# Mutating a minibinder against aspartate kinase

The target is a bacterial aspartate kinase, possibly a single domain of it: MTGKIAVGGITRKDGLVLVRVLGAKPGQGLAGRALSSLGLKGINIVCVTSFWDEEGLNNISVAVDKRDLDQALGILQEVSENLQARAIKFQKGCSAISIYGPHFSEQPAIAGTIFDATSRVGVDILLISTSFSTVSFVTNEDQADAAVTELHESFRVP

The starting design is a 94-residue minibinder: GKVEYVAEKTFEIDAKNLREALKKIDRKFFKKYSKLKAISRNAVKIPNPAKGEADYLYNLKVKDDKDKYIVFHDIKKSGNKYSIEEYLLRIKKN

Predicted starting complex, target first:
């Protein structure tokens, strides 16, 4: 199997929860308010993404350690209320899987490889986030073993 | 702010459509928690749900004389059956 993309490593963090704030009007700074409010309370955000849905409303998803759920949910419920978002949702039993590499901005196929690998093993991507050197996604904890195994087959890992 | 878990349960209901399902969920909740009064009711279709994720969310904000609460109903539809995960959480003041 030649042609695999070389990466620096694959890591996994279990014991996460996902919290989403759904349906805020655009231009209200949902992401900034949510991240600032969590940060002021010292809550470590493992993974975050935001997007506009097909109704043009803003949505944010954050993954935090399960030990921070009660505080994160209280904070984000207040943000949701203040911005008149439609709803707030949480999901326990999540894991984050991260793939690292020094050249990820020059490797456009990284995300596609992740989507292909997770699709082959039926793993759900609940959140995906990319940065200069890292691609991270959140999945159900009971699917994480299959995801990690398949990713090790899909990338060249040291 | 912080939340405190008060109650959690899973149940199923039969309904011909979502509107009927929401009425049954609502009636069931307030029959059990008759001292709680609704502040708001929000039902949303979850956008771009992952495989196996709930199809709909029914959030309630409710109160009694002392506290406010948020109620989550994660709803999965399968034909005329709706599976609900319900959480009742007290909102604690700082």
């Amino acid at each position: 199997m030649t042609g695999k993309i070389a990466v620096g490593g694959i890591t996994r963090k279990d014991g996460l929860v996902l919290v989403r704030v759904l349906g805020a009007k655009p231009g209200q700074g949902l992401a900034g308010r949510a991240l600032s409010s969590l940060g002021l309370k010292g809550i470590n955000i493992v993974c975050v993404t935001s997007f506009w849905d097909e109704e043009g409303l803003n949505n944010i998803s954050v993954a935090v350690d399960k030990r921070d759920l009660d505080q994160a949910l209280g904070i984000l419920q207040e943000v949701s209320e203040n911005l008149q978002a439609r709803a707030i949702k949480f999901q326990k039993g999540c894991s984050a899987i991260s793939i690292y590499g020094p050249h990820f901005s020059e490797q456009p196929a990284i995300a596609g490889t992740i989507f292909d690998a997770t699709s082959r093993v039926g793993v759900d991507i609940l959140l995906i986030s990319t940065s200069f050197s890292t691609v991270s996604f959140v999945t159900n904890e009971d699917q994480a073993d299959a995801a990690v195994t398949e990713l090790h087959e899909s990338f060249r890992v040291p | 702010g912080k939340v405190e878990y008060v109650a959690e349960k899973t149940f199923e209901i039969d309904a011909k459509n979502l509107r009927e399902a929401l009425k049954k969920i609502d009636r069931k909740f307030f029959k059990k928690y008759s001292k709680l009064k609704a502040i708001s009711r929000n039902a949303v279709k979850i956008p771009n749900p992952a495989k196996g994720e709930a199809d709909y969310l029914y959030n309630l904000k409710v109160k009694d004389d002392k506290d406010k609460y948020i109620v989550f109903h994660d709803i999965k539809k399968s034909g005329n059956k709706y599976s609900i995960e319900e959480y009742l959480l007290r909102i604690k003041k700082n």

The site centres on a target strand running from Arg86 to Gln91, followed by Lys92 in a loop. It also takes in a target helix bearing Asp70, Leu73, Gln77 and Glu81, and further strand residues including Arg20, Leu22 and Phe51.

All structures and binding effects here are computed, and none has been measured. Each round mutates the parent, meaning the best design so far, and is compared with it.

## Round 1: glutamate in place of Phe72

Q: What does glutamate in place of Phe72 do to binding?

A: Nothing notable; predicted binding holds steady. Phe72, on the binder's fourth strand, rests against target Ile88, Lys89 and Phe90. Glutamate gives up Ile88 but hydrogen-bonds to the backbone of Phe90, which may offset the lost nonpolar contact. The parent stays.

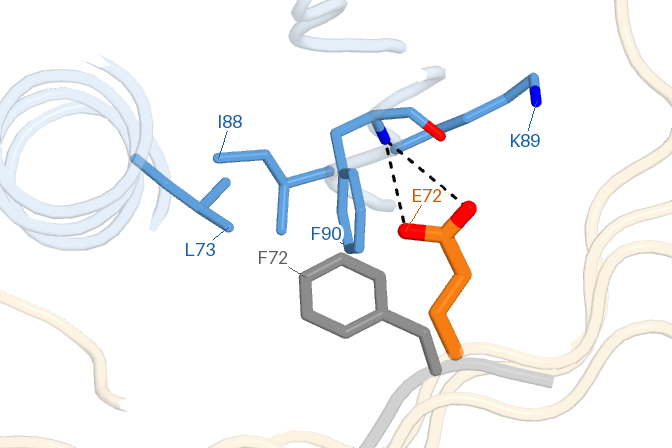
Glutamate (orange) in place of binder Phe72 (gray), with target Leu73, Ile88, Lys89 and Phe90 in blue. In every panel, a dashed line is a polar contact in that particular model; some don't hold up in repeat predictions, and the text doesn't count them.

## Round 2: serine in place of Asn42

Q: What's the verdict on serine in place of Asn42?

A: Neutral, with modelled binding about the same. On the binder's second strand, Asn42 leans on target Arg86, whereas the smaller serine hydrogen-bonds to that residue's backbone. The trade appears even and is not kept.

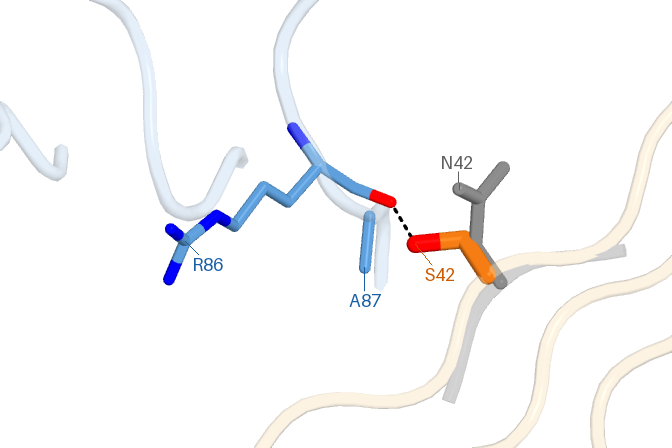
Serine in place of binder Asn42, beside target Arg86 and Ala87.

## Round 3: isoleucine in place of Phe72

Q: Isoleucine in place of Phe72 would impair recognition of the target. True?

A: Not true; recognition is predicted to improve greatly. Isoleucine meets the same target residues as the ring did: Ile88, Lys89 and Phe90. Elsewhere, binder Leu57 gains contact with target Ala87, and binder Glu53 stops resting on target Lys89. A compact, branched side chain suits a strand and may seat better here, though the contacts alone do not explain so large a gain. This becomes the parent.

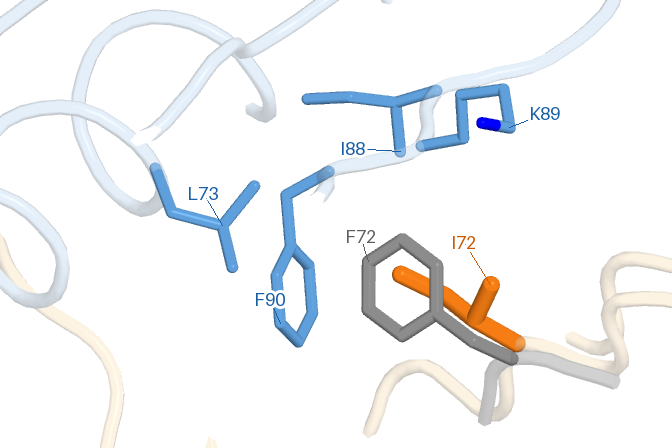
Isoleucine in place of binder Phe72, with target Leu73, Ile88, Lys89 and Phe90.

## Round 4: arginine in place of Val3

Q: Does arginine in place of Val3 reduce how well the binder holds onto the target?

A: Yes, the predicted hold is much reduced. Val3, on the binder's first strand, nestles against target Asp70 and Leu73 and shares a backbone-to-backbone hydrogen bond with Asp70. With arginine, the binder cannot be placed reliably. A long, charged side chain probably fits poorly so close to the helix. Val3 stays.

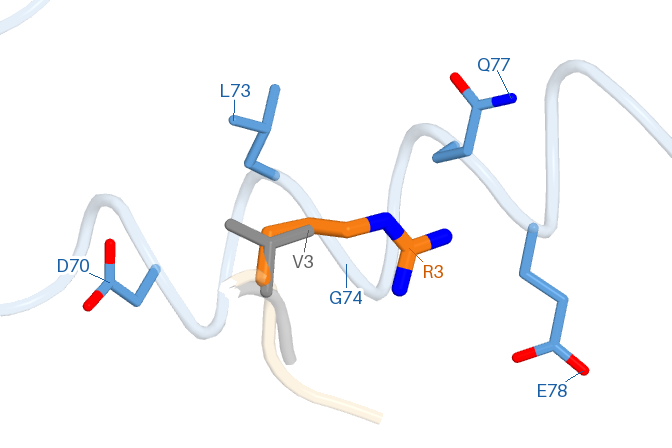
Arginine in place of binder Val3, with target Asp70, Leu73, Gly74 and Gln77.

## Round 5: aspartate in place of Asn59

Q: What does aspartate in place of Asn59 do to binding?

A: It sharply weakens computed binding. At this spot on the binder's third strand, both residues touch target Ala87 and hydrogen-bond to the backbone of target Ile88. Binder Ala50 even gains contact with target Leu126, so the contacts do not explain the loss. One possibility is that a charge is costlier to shield from water than a neutral amide. Asn59 stays.

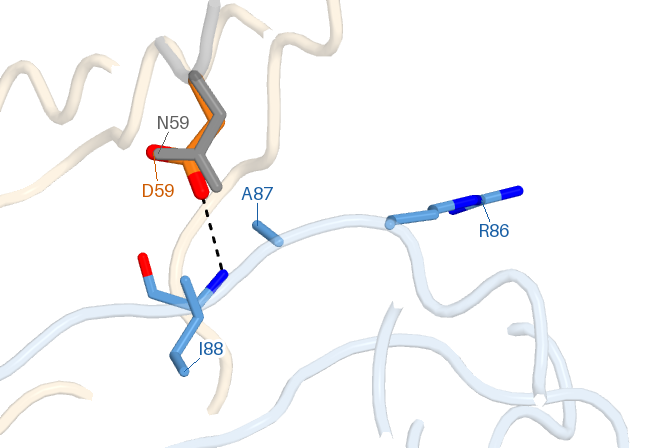
Aspartate in place of binder Asn59, facing target Arg86, Ala87 and Ile88.

## Round 6: histidine in place of Asn59, alanine in place of Ile72, valine in place of Leu89

Q: What's the verdict on these three mutations together?

A: Unfavourable, with far weaker binding expected. In the parent, Asn59 and Ile72 engage the target strand from Ala87 to Phe90, while Leu89, on the binder's fifth strand, only grazes target Leu73 and Phe90. The variant yields no trustworthy arrangement. Losing the amide and shrinking nonpolar side chains could each hurt, but no single mutation can be blamed. All are dropped.

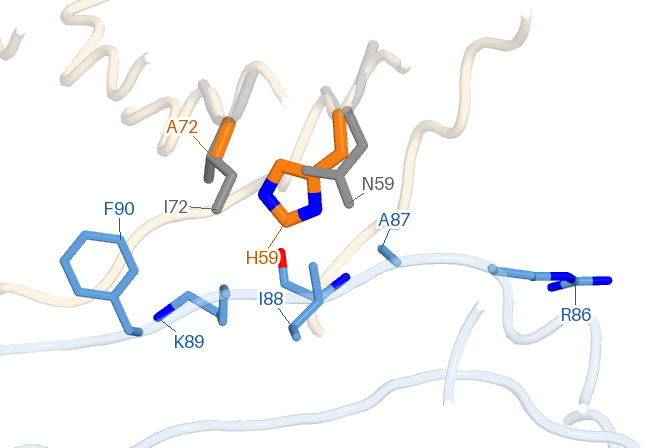
Histidine in place of binder Asn59 and alanine in place of Ile72, laid onto the parent's pose beside target Arg86 through Phe90.

## Round 7: valine in place of Leu57

Q: Valine in place of Leu57 would impair recognition. True?

A: Not true; modelled recognition improves. Leu57, on the binder's third strand, contacts target Ala87 and Lys89, and valine keeps only Lys89. The gain is therefore not evident from the contacts, although valine's preference for strands may contribute. Val57 is carried forward.

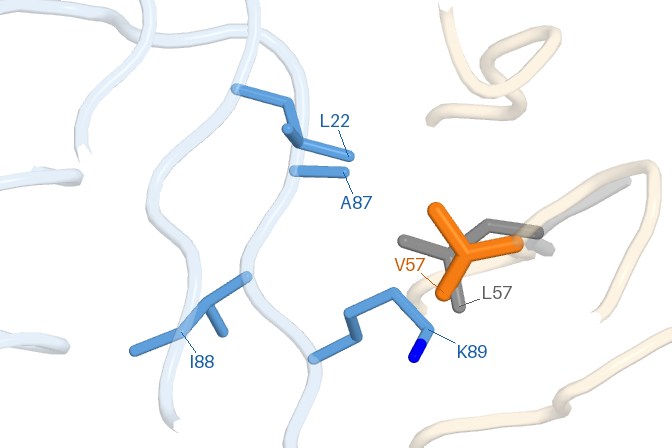
Valine in place of binder Leu57, with target Leu22, Ala87, Ile88 and Lys89.

## Round 8: serine in place of Lys2, leucine in place of Ile46, arginine in place of Lys61

Q: Do these three mutations loosen the binder's hold?

A: No, the predicted hold becomes firmer. The parent's Lys61, on the third strand, scarcely reaches target Gln77 and Glu81. Arginine, with its broad charged tip, hydrogen-bonds to the side chain and backbone of Gln77 and forms a salt bridge with Glu81. In a binder loop, Leu46 keeps isoleucine's contact with target Lys89 and adds the nonpolar target Leu22. Binder Ser2 largely gives up lysine's contact with target Asp70 and Gln71.

Binder Glu53, Val57 and Ile91 also pick up target Leu126, Ala87 and Gln77, respectively. The credit belongs to the set, and all three mutations enter the parent.

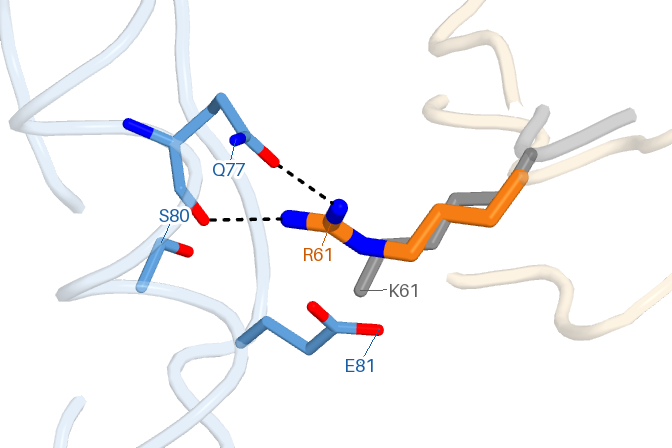
Arginine in place of binder Lys61, with target Gln77, Ser80 and Glu81.

## Round 9: lysine in place of Val3

Q: What does lysine in place of Val3 do to binding?

A: It greatly weakens predicted binding. Lysine merely brushes target Asp70, losing valine's backbone hydrogen bond and its contact with target Leu73. Binder Tyr5, Asn42 and Val44 also lose touch with target Asp70, Arg86 and Leu22, respectively. As with arginine, a long positive side chain seems to dislodge an anchor. Val3 stays.

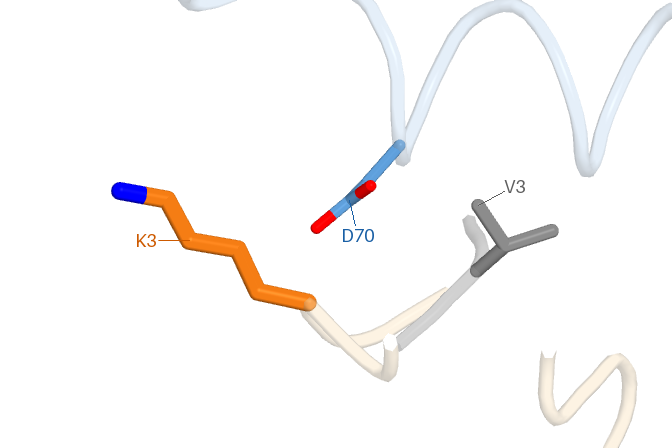
Lysine in place of binder Val3 near target Asp70, with the parent laid onto the new pose.

## Round 10: phenylalanine in place of Tyr5

Q: What's the verdict on phenylalanine in place of Tyr5?

A: Neutral; computed binding is essentially unchanged. Tyr5, on the binder's first strand, lies against target Asp70, Phe90 and Lys92. Without its hydroxyl, the ring exchanges Lys92 for target Leu69 and Leu73. These greasier neighbours bring no clear advantage, and Tyr5 stays.

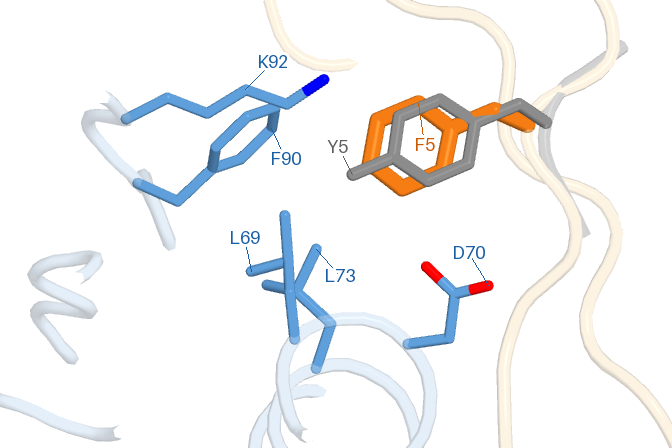
Phenylalanine in place of binder Tyr5, among target Leu69, Asp70, Leu73, Phe90 and Lys92.

## Round 11: threonine in place of Ser2, glutamate in place of Tyr5, lysine in place of Arg61

Q: These three mutations would impair recognition. True?

A: Not true; recognition is expected to stay steady. Binder Thr2 hydrogen-bonds to the backbone of target Asp70, which serine hardly reaches, and binder Glu5 trades the ring's packing for a salt bridge with target Lys92. Binder Lys61 loses arginine's bonds to target Gln77 and Glu81. Gains and losses may cancel, and the parent stands.

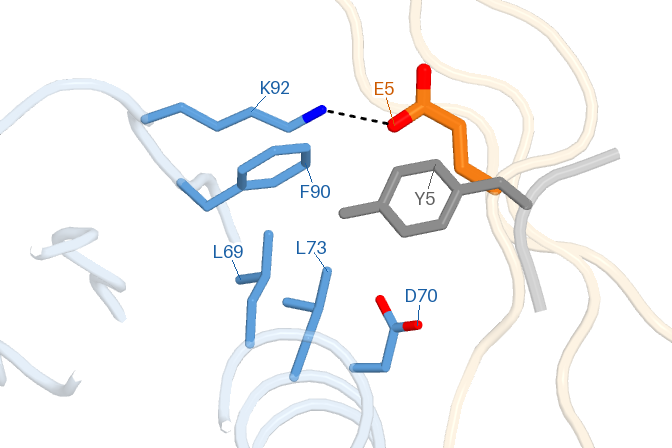
Glutamate in place of binder Tyr5, with target Asp70, Phe90 and Lys92.

## Round 12: aspartate in place of Lys32

Q: Does aspartate in place of Lys32 reduce the binder's hold?

A: No, the modelled hold is unaffected. Neither residue, on the binder's first helix, makes lasting contact with the target, which probably explains why reversing the charge matters little. Binder Ala50 loses contact with target Asp124 at no evident cost. Lys32 stays.

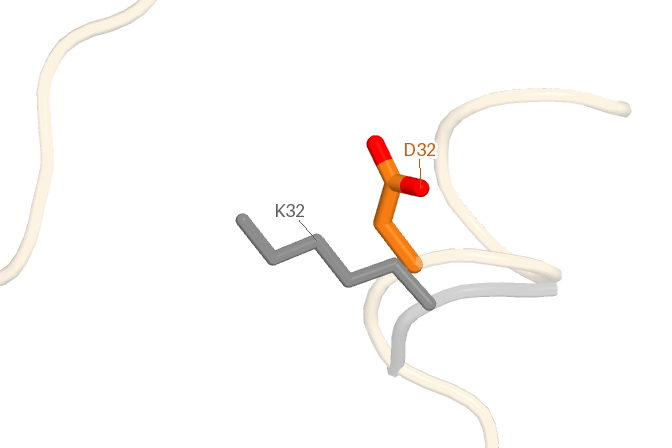
Aspartate in place of binder Lys32, with no target residue close enough to draw.

## Round 13: leucine in place of Ile70

Q: What does leucine in place of Ile70 do to binding?

A: Nothing notable is predicted. On the binder's fourth strand, leucine settles against target Gln77 and Ile88, which isoleucine only skims. Meanwhile binder Arg61 loses its salt bridge with target Glu81, perhaps cancelling the benefit. Ile70 stays.

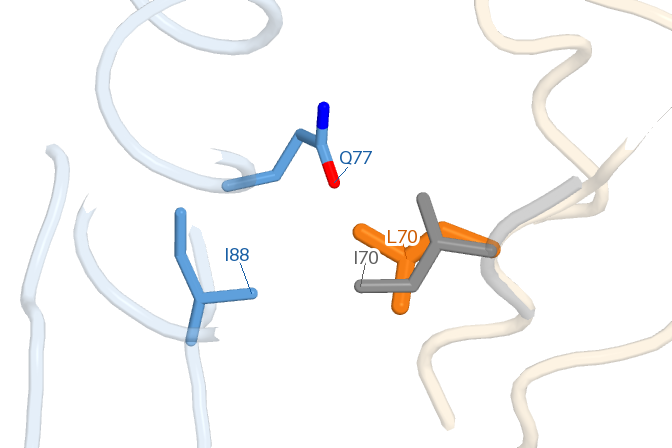
Leucine in place of binder Ile70, beside target Gln77 and Ile88.

## Round 14: arginine in place of Leu46, isoleucine in place of Val57, histidine in place of Asp74

Q: What's the verdict on this combination?

A: Unfavourable, with much weaker predicted binding. Where binder Leu46 touches target Leu22 and Lys89, arginine brings a positive charge close to target Arg20. On the binder's fourth strand, His74 gives up aspartate's salt bridge with target Lys89, instead touching target Phe90 and hydrogen-bonding to its backbone. Binder Ile57 keeps valine's partners, and the binder as a whole shifts.

Repulsion and the lost salt bridge are plausible causes, though neither is tested alone. The set is dropped.

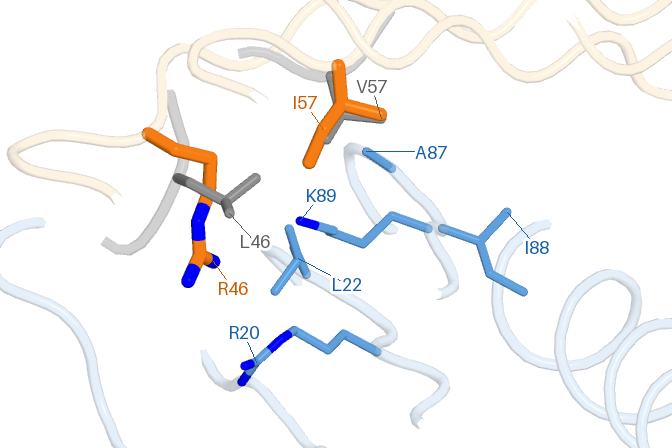
Isoleucine in place of binder Val57 and arginine in place of Leu46, with target Arg20, Leu22, Ala87 and Lys89.

## Round 15: isoleucine in place of Leu46, leucine in place of Val57, phenylalanine in place of Ile72

Q: These three mutations would impair recognition. True?

A: True, computed recognition is impaired. All three restore starting residues. Binder Ile46 loses target Leu22, Leu57 keeps target Ala87 and Lys89, and Phe72 adds target Ile88. Binder Tyr5, Val44 and Pro47 part from target Phe90, Leu22 and Phe51, respectively. Extra bulk at binder positions 57 and 72 may spoil the wider fit, consistent with rounds 3 and 7. The parent stands.

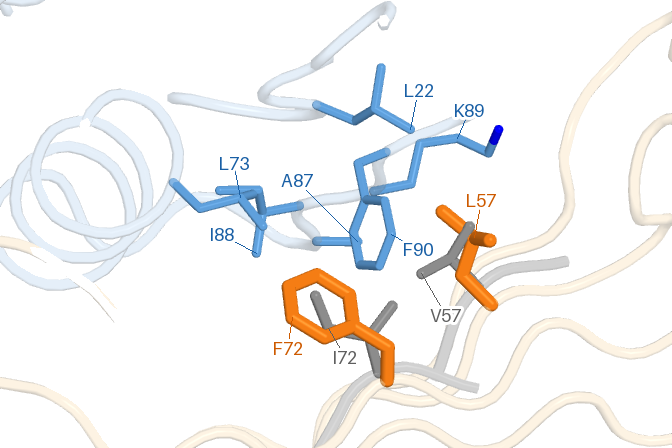
Phenylalanine in place of binder Ile72 and leucine in place of Val57, with target Leu22, Leu73 and Ala87 through Phe90.

## Round 16: aspartate in place of Asn80

Q: Does aspartate in place of Asn80 loosen the hold on the target?

A: No, the expected hold is about the same. This binder loop position has no steady target partner before or after, so the added charge apparently has little to act on. Asn80 stays.

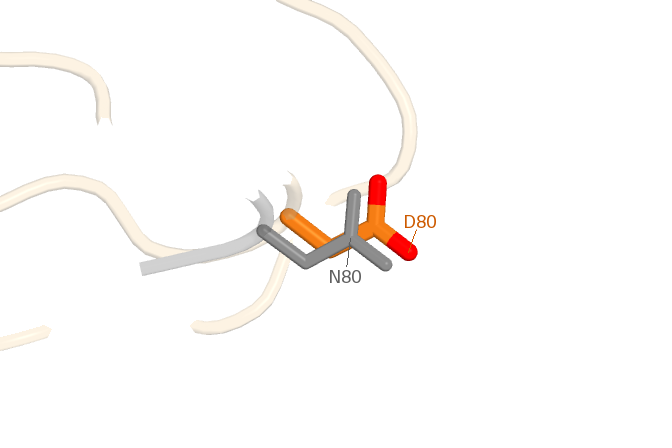
Aspartate in place of binder Asn80, with no target residue near enough to show.

## Round 17: phenylalanine in place of Tyr87

Q: What does phenylalanine in place of Tyr87 do to binding?

A: Predicted binding holds steady. Either ring, on the binder's fifth strand, rests on target Phe90, suggesting that the hydroxyl is dispensable. Binder Val44 loses contact with target Ala87, and the mutation is not kept.

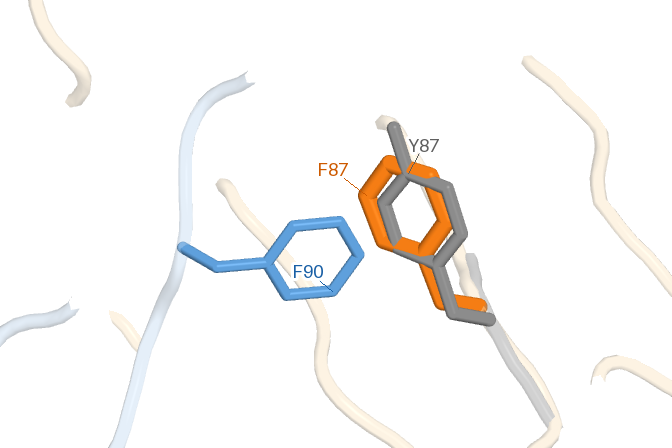
Phenylalanine in place of binder Tyr87, beside target Phe90.

## The final design

The best design is the one from round 8, which carries Ser2, Leu46, Val57, Arg61 and Ile72 and is predicted to bind far better than the start.

Its sequence is: GSVEYVAEKTFEIDAKNLREALKKIDRKFFKKYSKLKAISRNAVKLPNPAKGEADYVYNLRVKDDKDKYIVIHDIKKSGNKYSIEEYLLRIKKN

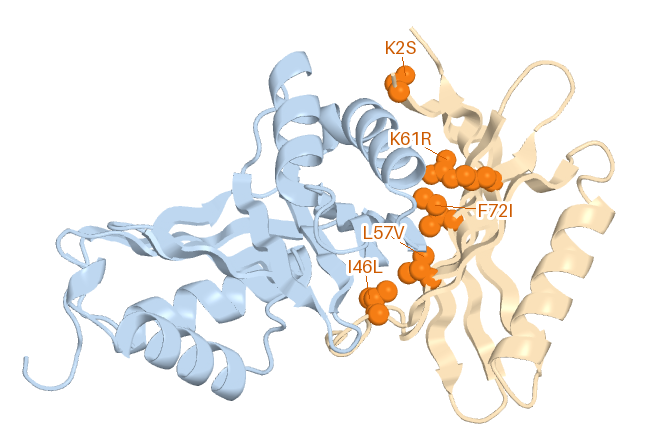
The final complex, with the target pale blue, the binder pale orange and side chains that differ from the start as orange spheres.

## What this target wants from a binder

Along the target strand from Ala87 to Phe90, the predictions favour compact, branched nonpolar side chains: isoleucine at binder position 72 and valine at 57. They also favour neutral asparagine at 59, hydrogen-bonded to the backbone of target Ile88. Tyrosine and phenylalanine serve about equally at binder positions 5 and 87.

Against the target helix, they favour binder Val3, with its backbone bonded to target Asp70. Binder Arg61 reaches target Gln77 and Glu81, but its benefit appears only alongside Ser2 and Leu46. Near target Arg20, Leu22 and Lys89, the favoured design offers nonpolar Leu46, with acidic Glu53 and Asp74 to pair with the positive charges.

The predictions argue against long positive side chains at binder position 3, aspartate at 59, leucine at 57 and phenylalanine at 72. Less certainly, they disfavour a positive charge near target Arg20 and giving up the salt bridge to target Lys89. Overall, they appear to reward side chains that fit the site more than those that simply touch more of it.